Q: The site on the sporulation protein YabP, from a Syntrophomonadaceae bacterium, sets hydrophobic side chains and strand backbone beside several acidic residues. How can an antibody Fv suit both kinds of surface?

The target: MQTHNLVLTNREFLEVSGVTYVSSFDDREVVLDTGQGSLHVIGEDLNISQLSLDQGNVVIQGKIMCMEYKATAKSMKGKGKSLVNRILK

The starting Fv: VH: EVQLVESGGGLVRPGRSLRLSCTVSGFTFSDYEISWVRQAPGKGLEWISFIITKANGGTKEYAASVKGRFTISRDDSKNIAYLQMNSLKTEDTAVYYCTRPGPTKKGSFKLGPMEVWGQGTTVTVSS VL: DIQMTQSPSSLSASVGDRVTITCRTSQDVRDKLAWYQQKPGKAPKLLIFDASKLQTGVPSRFSGSGSGTVFTLTISSLQPEDFAAYYCQQYRSMLPTFGQGTRLEIK

Computed backbone of the complex, before any changes:
Amino acid sequence: MQTHNLVLTNREFLEVSGVTYVSSFDDREVVLDTGQGSLHVIGEDLNISQLSLDQGNVVIQGKIMCMEYKATAKSMKGKGKSLVNRILK
Amino acid sequence: EVQLVESGGGLVRPGRSLRLSCTVSGFTFSDYEISWVRQAPGKGLEWISFIITKANGGTKEYAASVKGRFTISRDDSKNIAYLQMNSLKTEDTAVYYCTRPGPTKKGSFKLGPMEVWGQGTTVTVSS
Amino acid sequence: DIQMTQSPSSLSASVGDRVTITCRTSQDVRDKLAWYQQKPGKAPKLLIFDASKLQTGVPSRFSGSGSGTVFTLTISSLQPEDFAAYYCQQYRSMLPTFGQGTRLEIK
């Protein structure tokens, strides 16, 4: 339903939409579940200043150094099971 | 001094509702997250819900055991947090604590550790 | 959800003993782990936070160590007031779960 966007300002404010869950966070890493995969935000002095999961919005502050998408366990389960069901039918 | 005082516990039959209150004093309530933690008789601690500050987006979360039945809320102007408990089950029998984390850097939120605890209020769900 | 497993579940010890309680987590929680003490009929009390930091007002005989998935709480010389239940809790995730508890009894 919700579009996933990233807006990075000065490498110190990262606005993220289309977030379904925050799976972990600390001052060096924030992990967000999105419809496009698990987004790993790596940096220094990271904190979450806005967390509105009803609207799917997260704002991360700090020194942003890396953003990486990884497949989620939930996504991999669904894709694998769906493919197996189609083959067996 | 920093205090959390729970109230609203009691004896209720299964399927009924109760609303717990957590009245806070001695700190600026609007700056802090609030959690509810419960403890069934003879059992361990179970975290059940939190609500973050309005400034940080007001997000609420729930343990799977209560999701869909319990609703956490806060009224910053009254210094009260609430736990609305609907469709109560015997498994919900417990002492309910409200808790607050330690101070955090302005503009961020914190889910633990739980530095301040109330005395608890007892909810008994029995036929 | 991050599963938290404490060992042992219960322990008998004498005043003056050194006691160690272990908490294992199913996922890496870095140093975001706390230890609580609970005496019968009382609310829990924070002892240790961020794995190893002593909360204000807690006696120095309490210490914490560990990182990642294995953590320990140590009481270096057990006192009569230390007989209680002890719980670990992680707060690296949005579901800040507790361990099942360890009951420390006088021998």

A: Each candidate is compared with the baseline, the best design so far. All structures and binding changes are computed, not observed. Numbering is sequential along each chain, and residues without a VH or VL label are the target's.

Q: VL Arg92, in CDR-L3, touches Ser24, forms salt bridges with Asp26 and Glu29, and hydrogen-bonds to Phe25 backbone to backbone. What does R92F do?

A: The modelled interface deteriorates. Phenylalanine keeps the backbone bond and lies against Ser24, Phe25 and Asp26, but that packing apparently cannot replace the salt bridges.

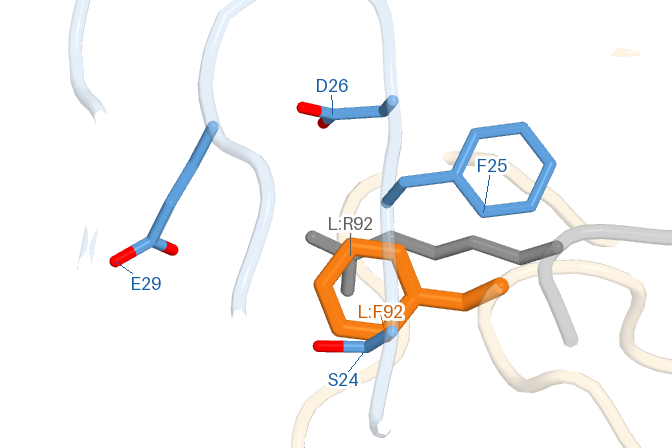
VL R92F near Ser24, Phe25, Asp26 and Glu29, with the old side chain gray, the new orange and target residues blue. In every panel, a dashed line is a polar contact in that particular model; some don't hold up in repeat predictions, and the text doesn't count them.

Q: And VH G57H, where the CDR-H2 glycine grazes Gln50, Leu51 and Ser52?

A: Binding is less likely, by the model. Histidine only brushes Gln50, while VH Asn56 and Thr59 lose hydrogen bonds to the Leu51 and Leu53 backbone. A side chain here may disturb the loop.

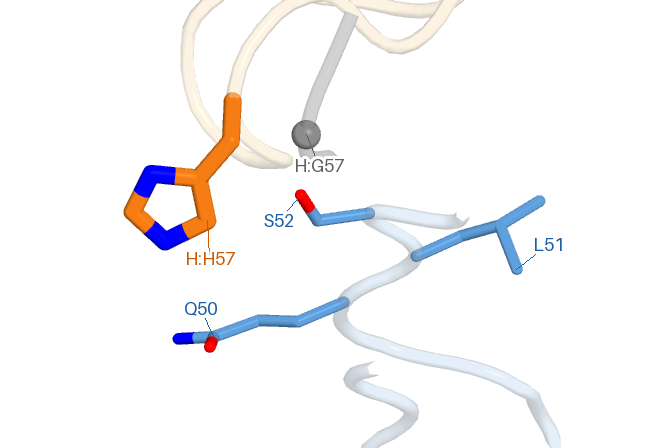
VH G57H beside Gln50, Leu51 and Ser52.

Q: What about VH A55V+F109E? Ala55 skims Ser49 and Gln50; Phe109, in CDR-H3, rests against Phe25, Ile48 and Leu51.

A: The modelled interface deteriorates, and no reliable pose emerges. Putting a charge in a hydrophobic patch is a plausible cause, though the two mutations cannot be separated.

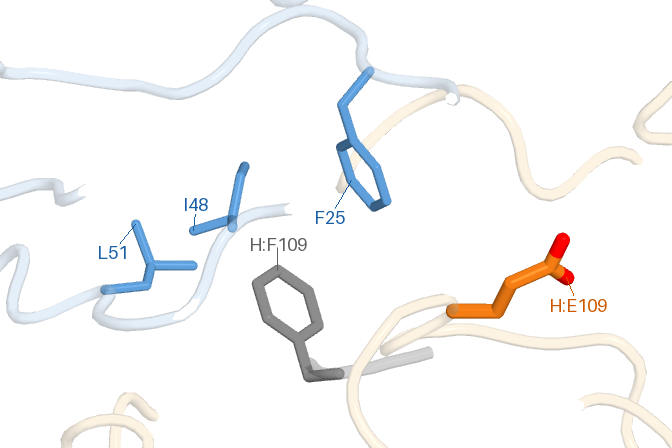
VH F109E laid onto the earlier pose, with Phe25, Ile48 and Leu51.

Q: VL Met94 contacts Tyr21, Val22 and Leu51. How does M94P fare?

A: It is less likely to bind, by the model. Proline touches Val22 and Ser23, and VH Phe109 loses Leu51. Despite a new salt bridge from VL Lys32 to Asp27, the short, rigid ring seems a poorer fit.

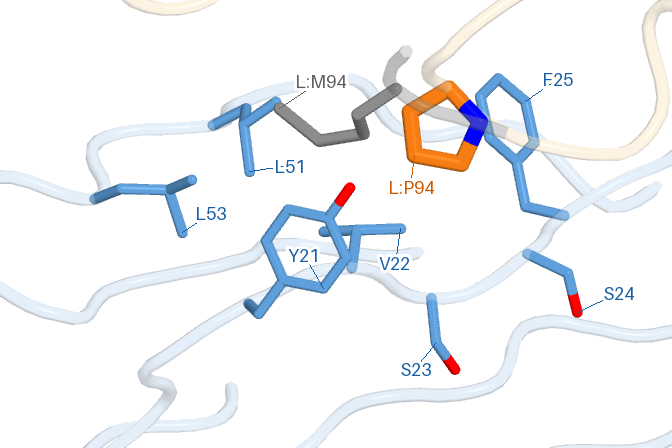
VL M94P with Tyr21, Val22, Ser23 and Leu51.

Q: VH G57S+VL L95I changes that same glycine and a leucine that hardly reaches Tyr21. The result?

A: The modelled interface deteriorates. Serine bonds to the Leu51 backbone and isoleucine stays peripheral, but the backbone bonds lost with G57H disappear again. That suggests glycine suits this loop, without clearing L95I.

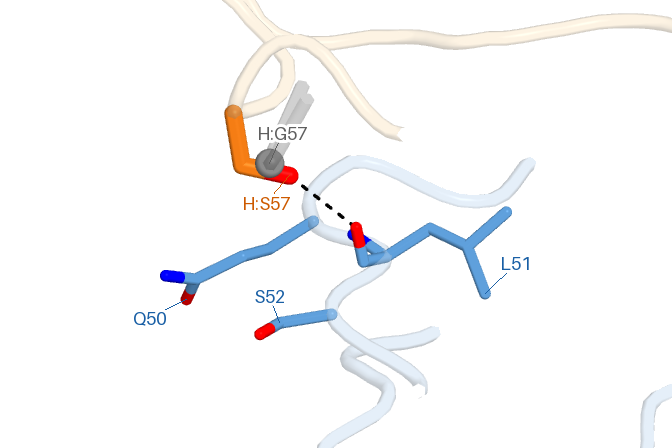
VH G57S beside Gln50, Leu51 and Ser52.

Q: VL Arg30, in CDR-L1, pairs with Asp26 and Glu29 but sits near the like-charged Arg28. What comes of R30T?

A: By the model, binding becomes less likely. Threonine hydrogen-bonds to Asp26, but the lost salt bridges probably outweigh any relief from repulsion.

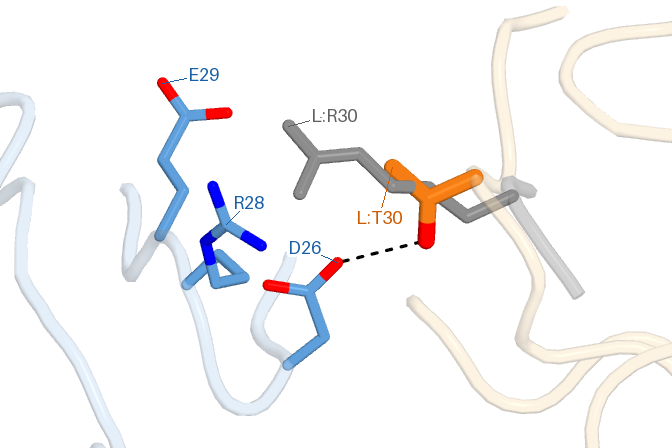
VL R30T near Asp26, Arg28 and Glu29.

Q: Consider VH S108L+VL L95Q. The CDR-H3 serine touches Asn47, and the leucine grazes Tyr21.

A: The modelled interface improves, and both mutations enter the baseline. VH Leu108 spans Asn47, Ser49 and Gln61, while VL Gln95 remains marginal. VH Glu61 gains a hydrogen bond to Tyr21, and VH Lys105 and Lys110 pair with Asp45, although VL Met94 loses some packing. Broader coverage by leucine may help, but neither mutation is tested alone.

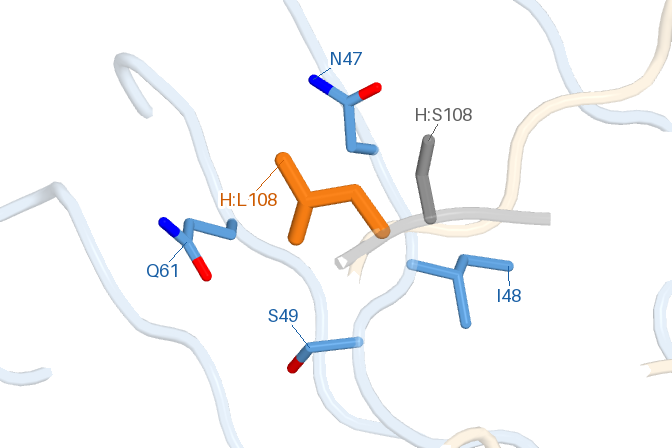
VH S108L with Asn47, Ile48, Ser49 and Gln61.

Q: And VH F109M+VL R92N? The phenylalanine covers its hydrophobic patch and now bonds to the Ile48 backbone; the arginine bridges Asp26 and Glu29.

A: This candidate is far less likely to bind, by the model. Methionine keeps the packing partners but loses the backbone bond, and asparagine keeps only its backbone bond to Phe25. The Asp45 salt bridges vanish too. Either mutation could contribute.

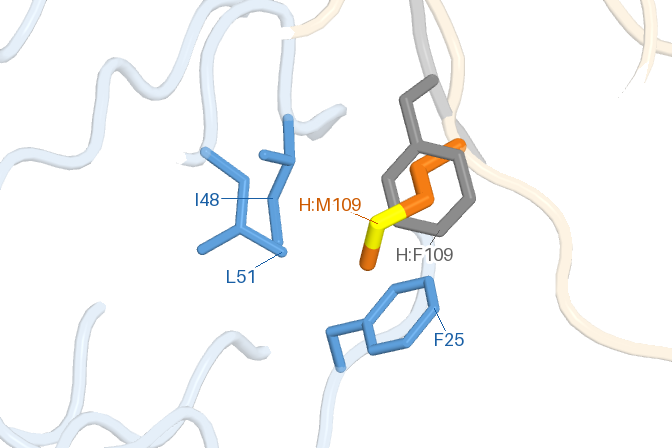
VH F109M against Phe25, Ile48 and Leu51.

Q: What if VL R92G alone removes the side chain that pairs with Asp26 and Glu29?

A: The modelled interface deteriorates sharply. Glycine loses both salt bridges and the Phe25 backbone bond, and VL Arg30 lets go of Glu29. Arginine appears to organize this whole corner.

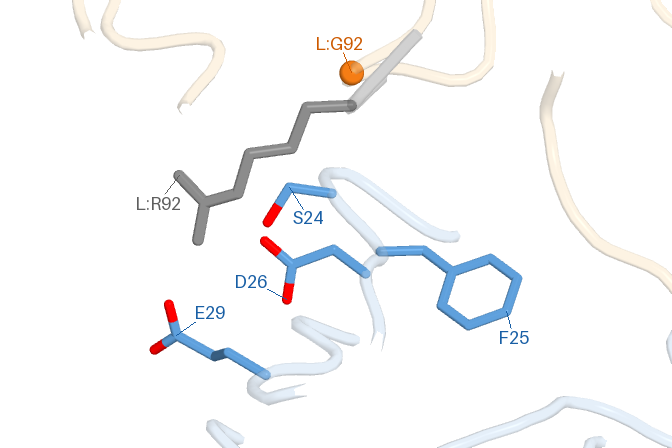
VL R92G near Ser24, Phe25, Asp26 and Glu29.

Q: VH Leu111 leans on Phe25. Does L111I matter?

A: The modelled interface is about as good as before, so leucine stays. Isoleucine also touches Phe25, and gains and losses elsewhere seem to cancel.

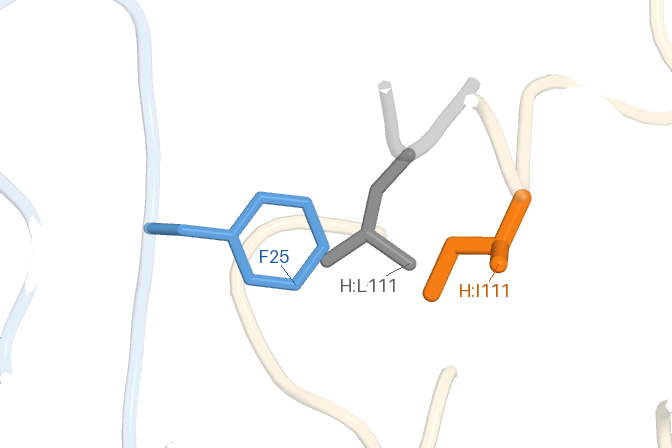
VH L111I beside Phe25, with the old binder laid onto the new pose.

Q: How about VH F109W, at the residue contacting Phe25, Ile48 and Leu51?

A: It is more likely to bind, by the model, and becomes the baseline. Tryptophan keeps all three partners and the Ile48 backbone bond, though VH Lys110 loses Asp45. The larger ring plausibly fills the patch better; the contacts alone do not show why it wins.

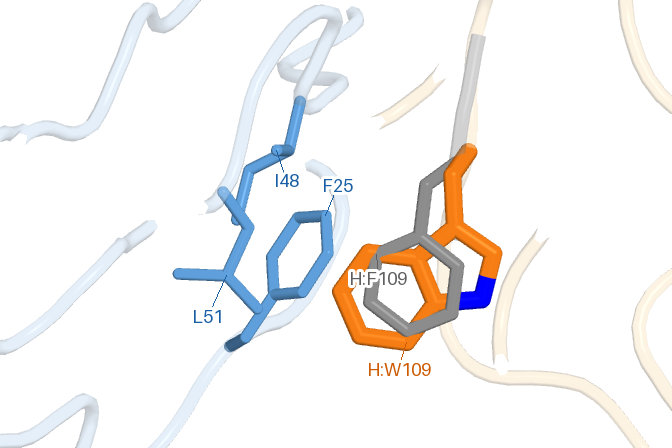
VH F109W against Phe25, Ile48 and Leu51.

Q: VL Ser93 lies just within reach of Ser23 and Ser24. What does S93L bring?

A: The modelled interface is essentially unchanged, and serine stays. Leucine settles against Ser24, but a small polar partner probably offers little hydrophobic reward.

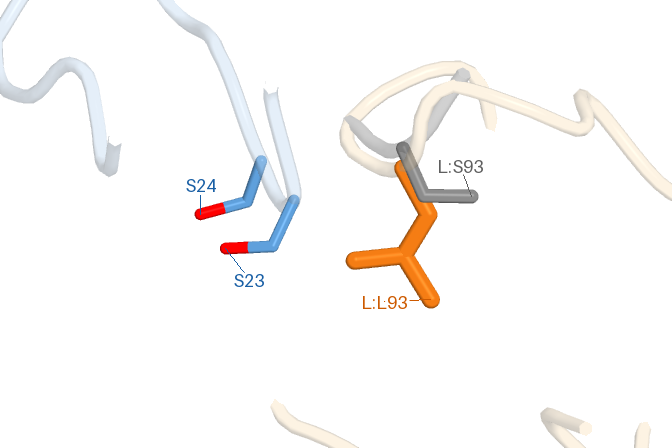
VL S93L beside Ser23 and Ser24.

Q: And VL R30W, replacing the CDR-L1 arginine that bridges Asp26 and Glu29?

A: Binding is much less likely, by the model. Tryptophan lies against Asp26 and Arg28, presumably crowding charged groups while supplying no countercharge.

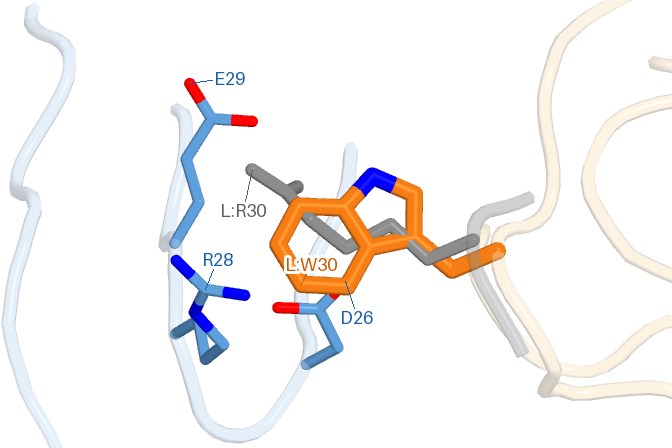
VL R30W near Asp26, Arg28 and Glu29.

Q: VL R30K puts lysine opposite the same two acids. What happens?

A: The modelled interface deteriorates. Lysine scarcely reaches either one. Charge alone seems insufficient without arginine's length and its broad guanidinium group, which can bond to several oxygens.

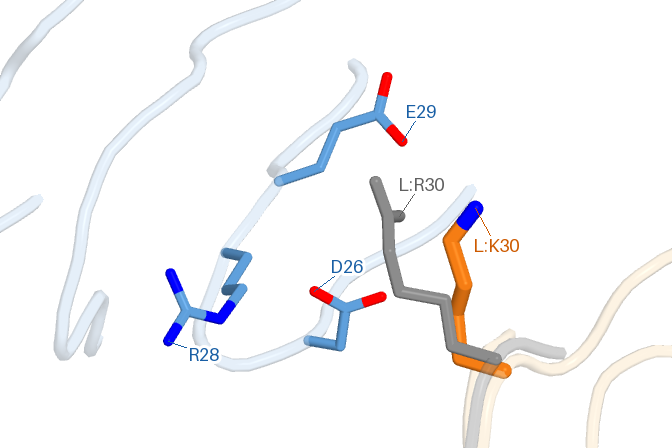
VL R30K near Asp26, Arg28 and Glu29.

Q: VH Lys110 now rests on Phe25. What follows from K110R?

A: The modelled interface improves, and the baseline takes this mutation. Arginine contacts Phe25 and Asp27, forms a salt bridge with Asp45, and hydrogen-bonds to Asn47 and the Leu46 backbone. Its multiple donors likely let it engage all these polar groups at once.

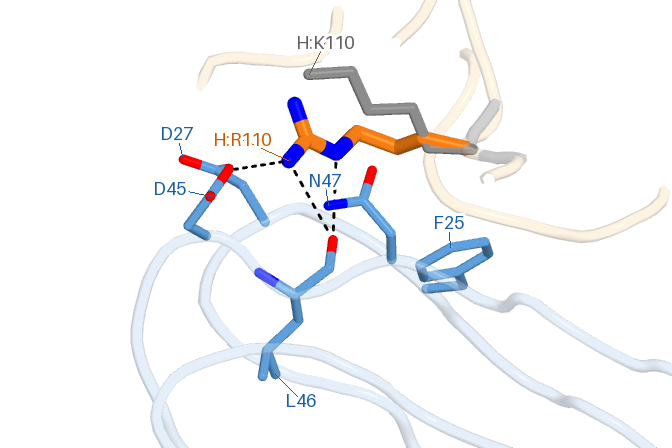
VH K110R with Phe25, Asp27, Asp45, Leu46 and Asn47.

Q: What of VH A55G+VL R92H? The alanine's backbone bonds to Gln50, and the arginine still holds Asp26 and Glu29.

A: The pair is less likely to bind, by the model. Glycine preserves the Gln50 bond. Histidine keeps the Phe25 backbone bond and touches Asp26 but, being shorter and mostly neutral, forms no salt bridge. That fits the other replacements of this arginine, though glycine may share the cost.

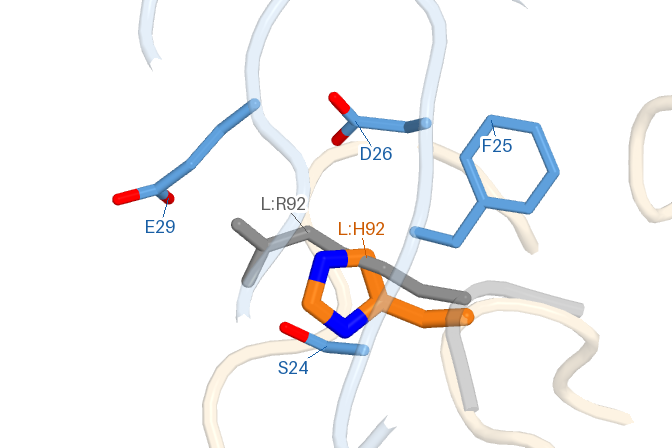
VL R92H near Ser24, Phe25, Asp26 and Glu29.

Q: And VH G107L+L111Y, where the glycine skims Ile48 and Ser49 and the leucine touches Phe25?

A: The modelled interface deteriorates greatly. VH Leu107 bonds to Asn47 through its backbone and VH Tyr111 contacts Phe25, but the pose shifts. VH Ala55, Lys105 and Leu108 lose Gln50, Asp45 and Gln61, respectively. Added bulk at either position may be responsible.

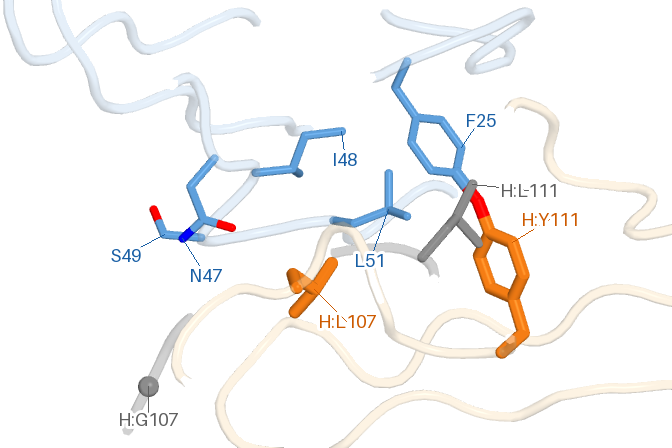
VH G107L+L111Y with Phe25, Asn47, Ile48, Ser49 and Leu51, the old binder laid onto the new pose.

Q: Which design comes out best overall?

A: The one carrying VH S108L+F109W+K110R and VL L95Q. By the model, it is far more likely to bind than the start, and its interface is confidently predicted.

Its sequences: VH: EVQLVESGGGLVRPGRSLRLSCTVSGFTFSDYEISWVRQAPGKGLEWISFIITKANGGTKEYAASVKGRFTISRDDSKNIAYLQMNSLKTEDTAVYYCTRPGPTKKGLWRLGPMEVWGQGTTVTVSS VL: DIQMTQSPSSLSASVGDRVTITCRTSQDVRDKLAWYQQKPGKAPKLLIFDASKLQTGVPSRFSGSGSGTVFTLTISSLQPEDFAAYYCQQYRSMQPTFGQGTRLEIK

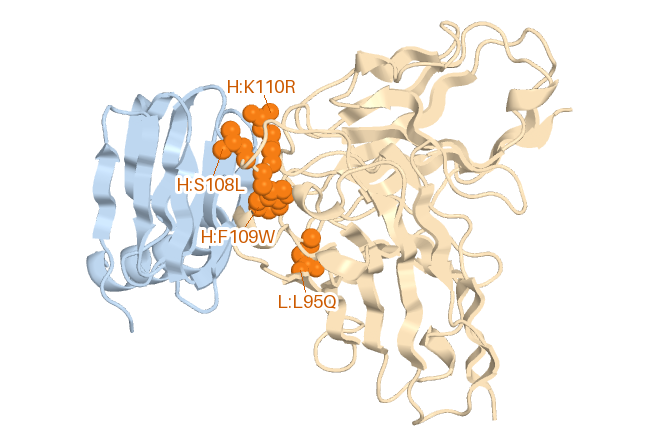
The whole final complex, target pale blue and binder pale orange, with side chains that differ from the start as orange spheres.

Q: What does this target want from a binder?

A: The predictions favor a large aromatic at VH 109 over Phe25, Ile48 and Leu51, with a medium aliphatic residue at VH 111 and possibly leucine at VH 108. Around this hydrophobic center they favor arginines: VL 30 and VL 92 for Asp26 and Glu29, and VH 110 for Asp45. Lysine does less well at both VL 30 and VH 110. Methionine is preferred to proline at VL 94, and VH Asn56 and Thr59 hold the target's backbone around Leu51, apparently helped by glycine at VH 57.

The predictions argue against trading those arginines for neutral residues, even ones that add packing. More tentatively, since the evidence comes from paired mutations, they disfavor a charge at VH 109 and enlarging VH 107 and VH 111 together.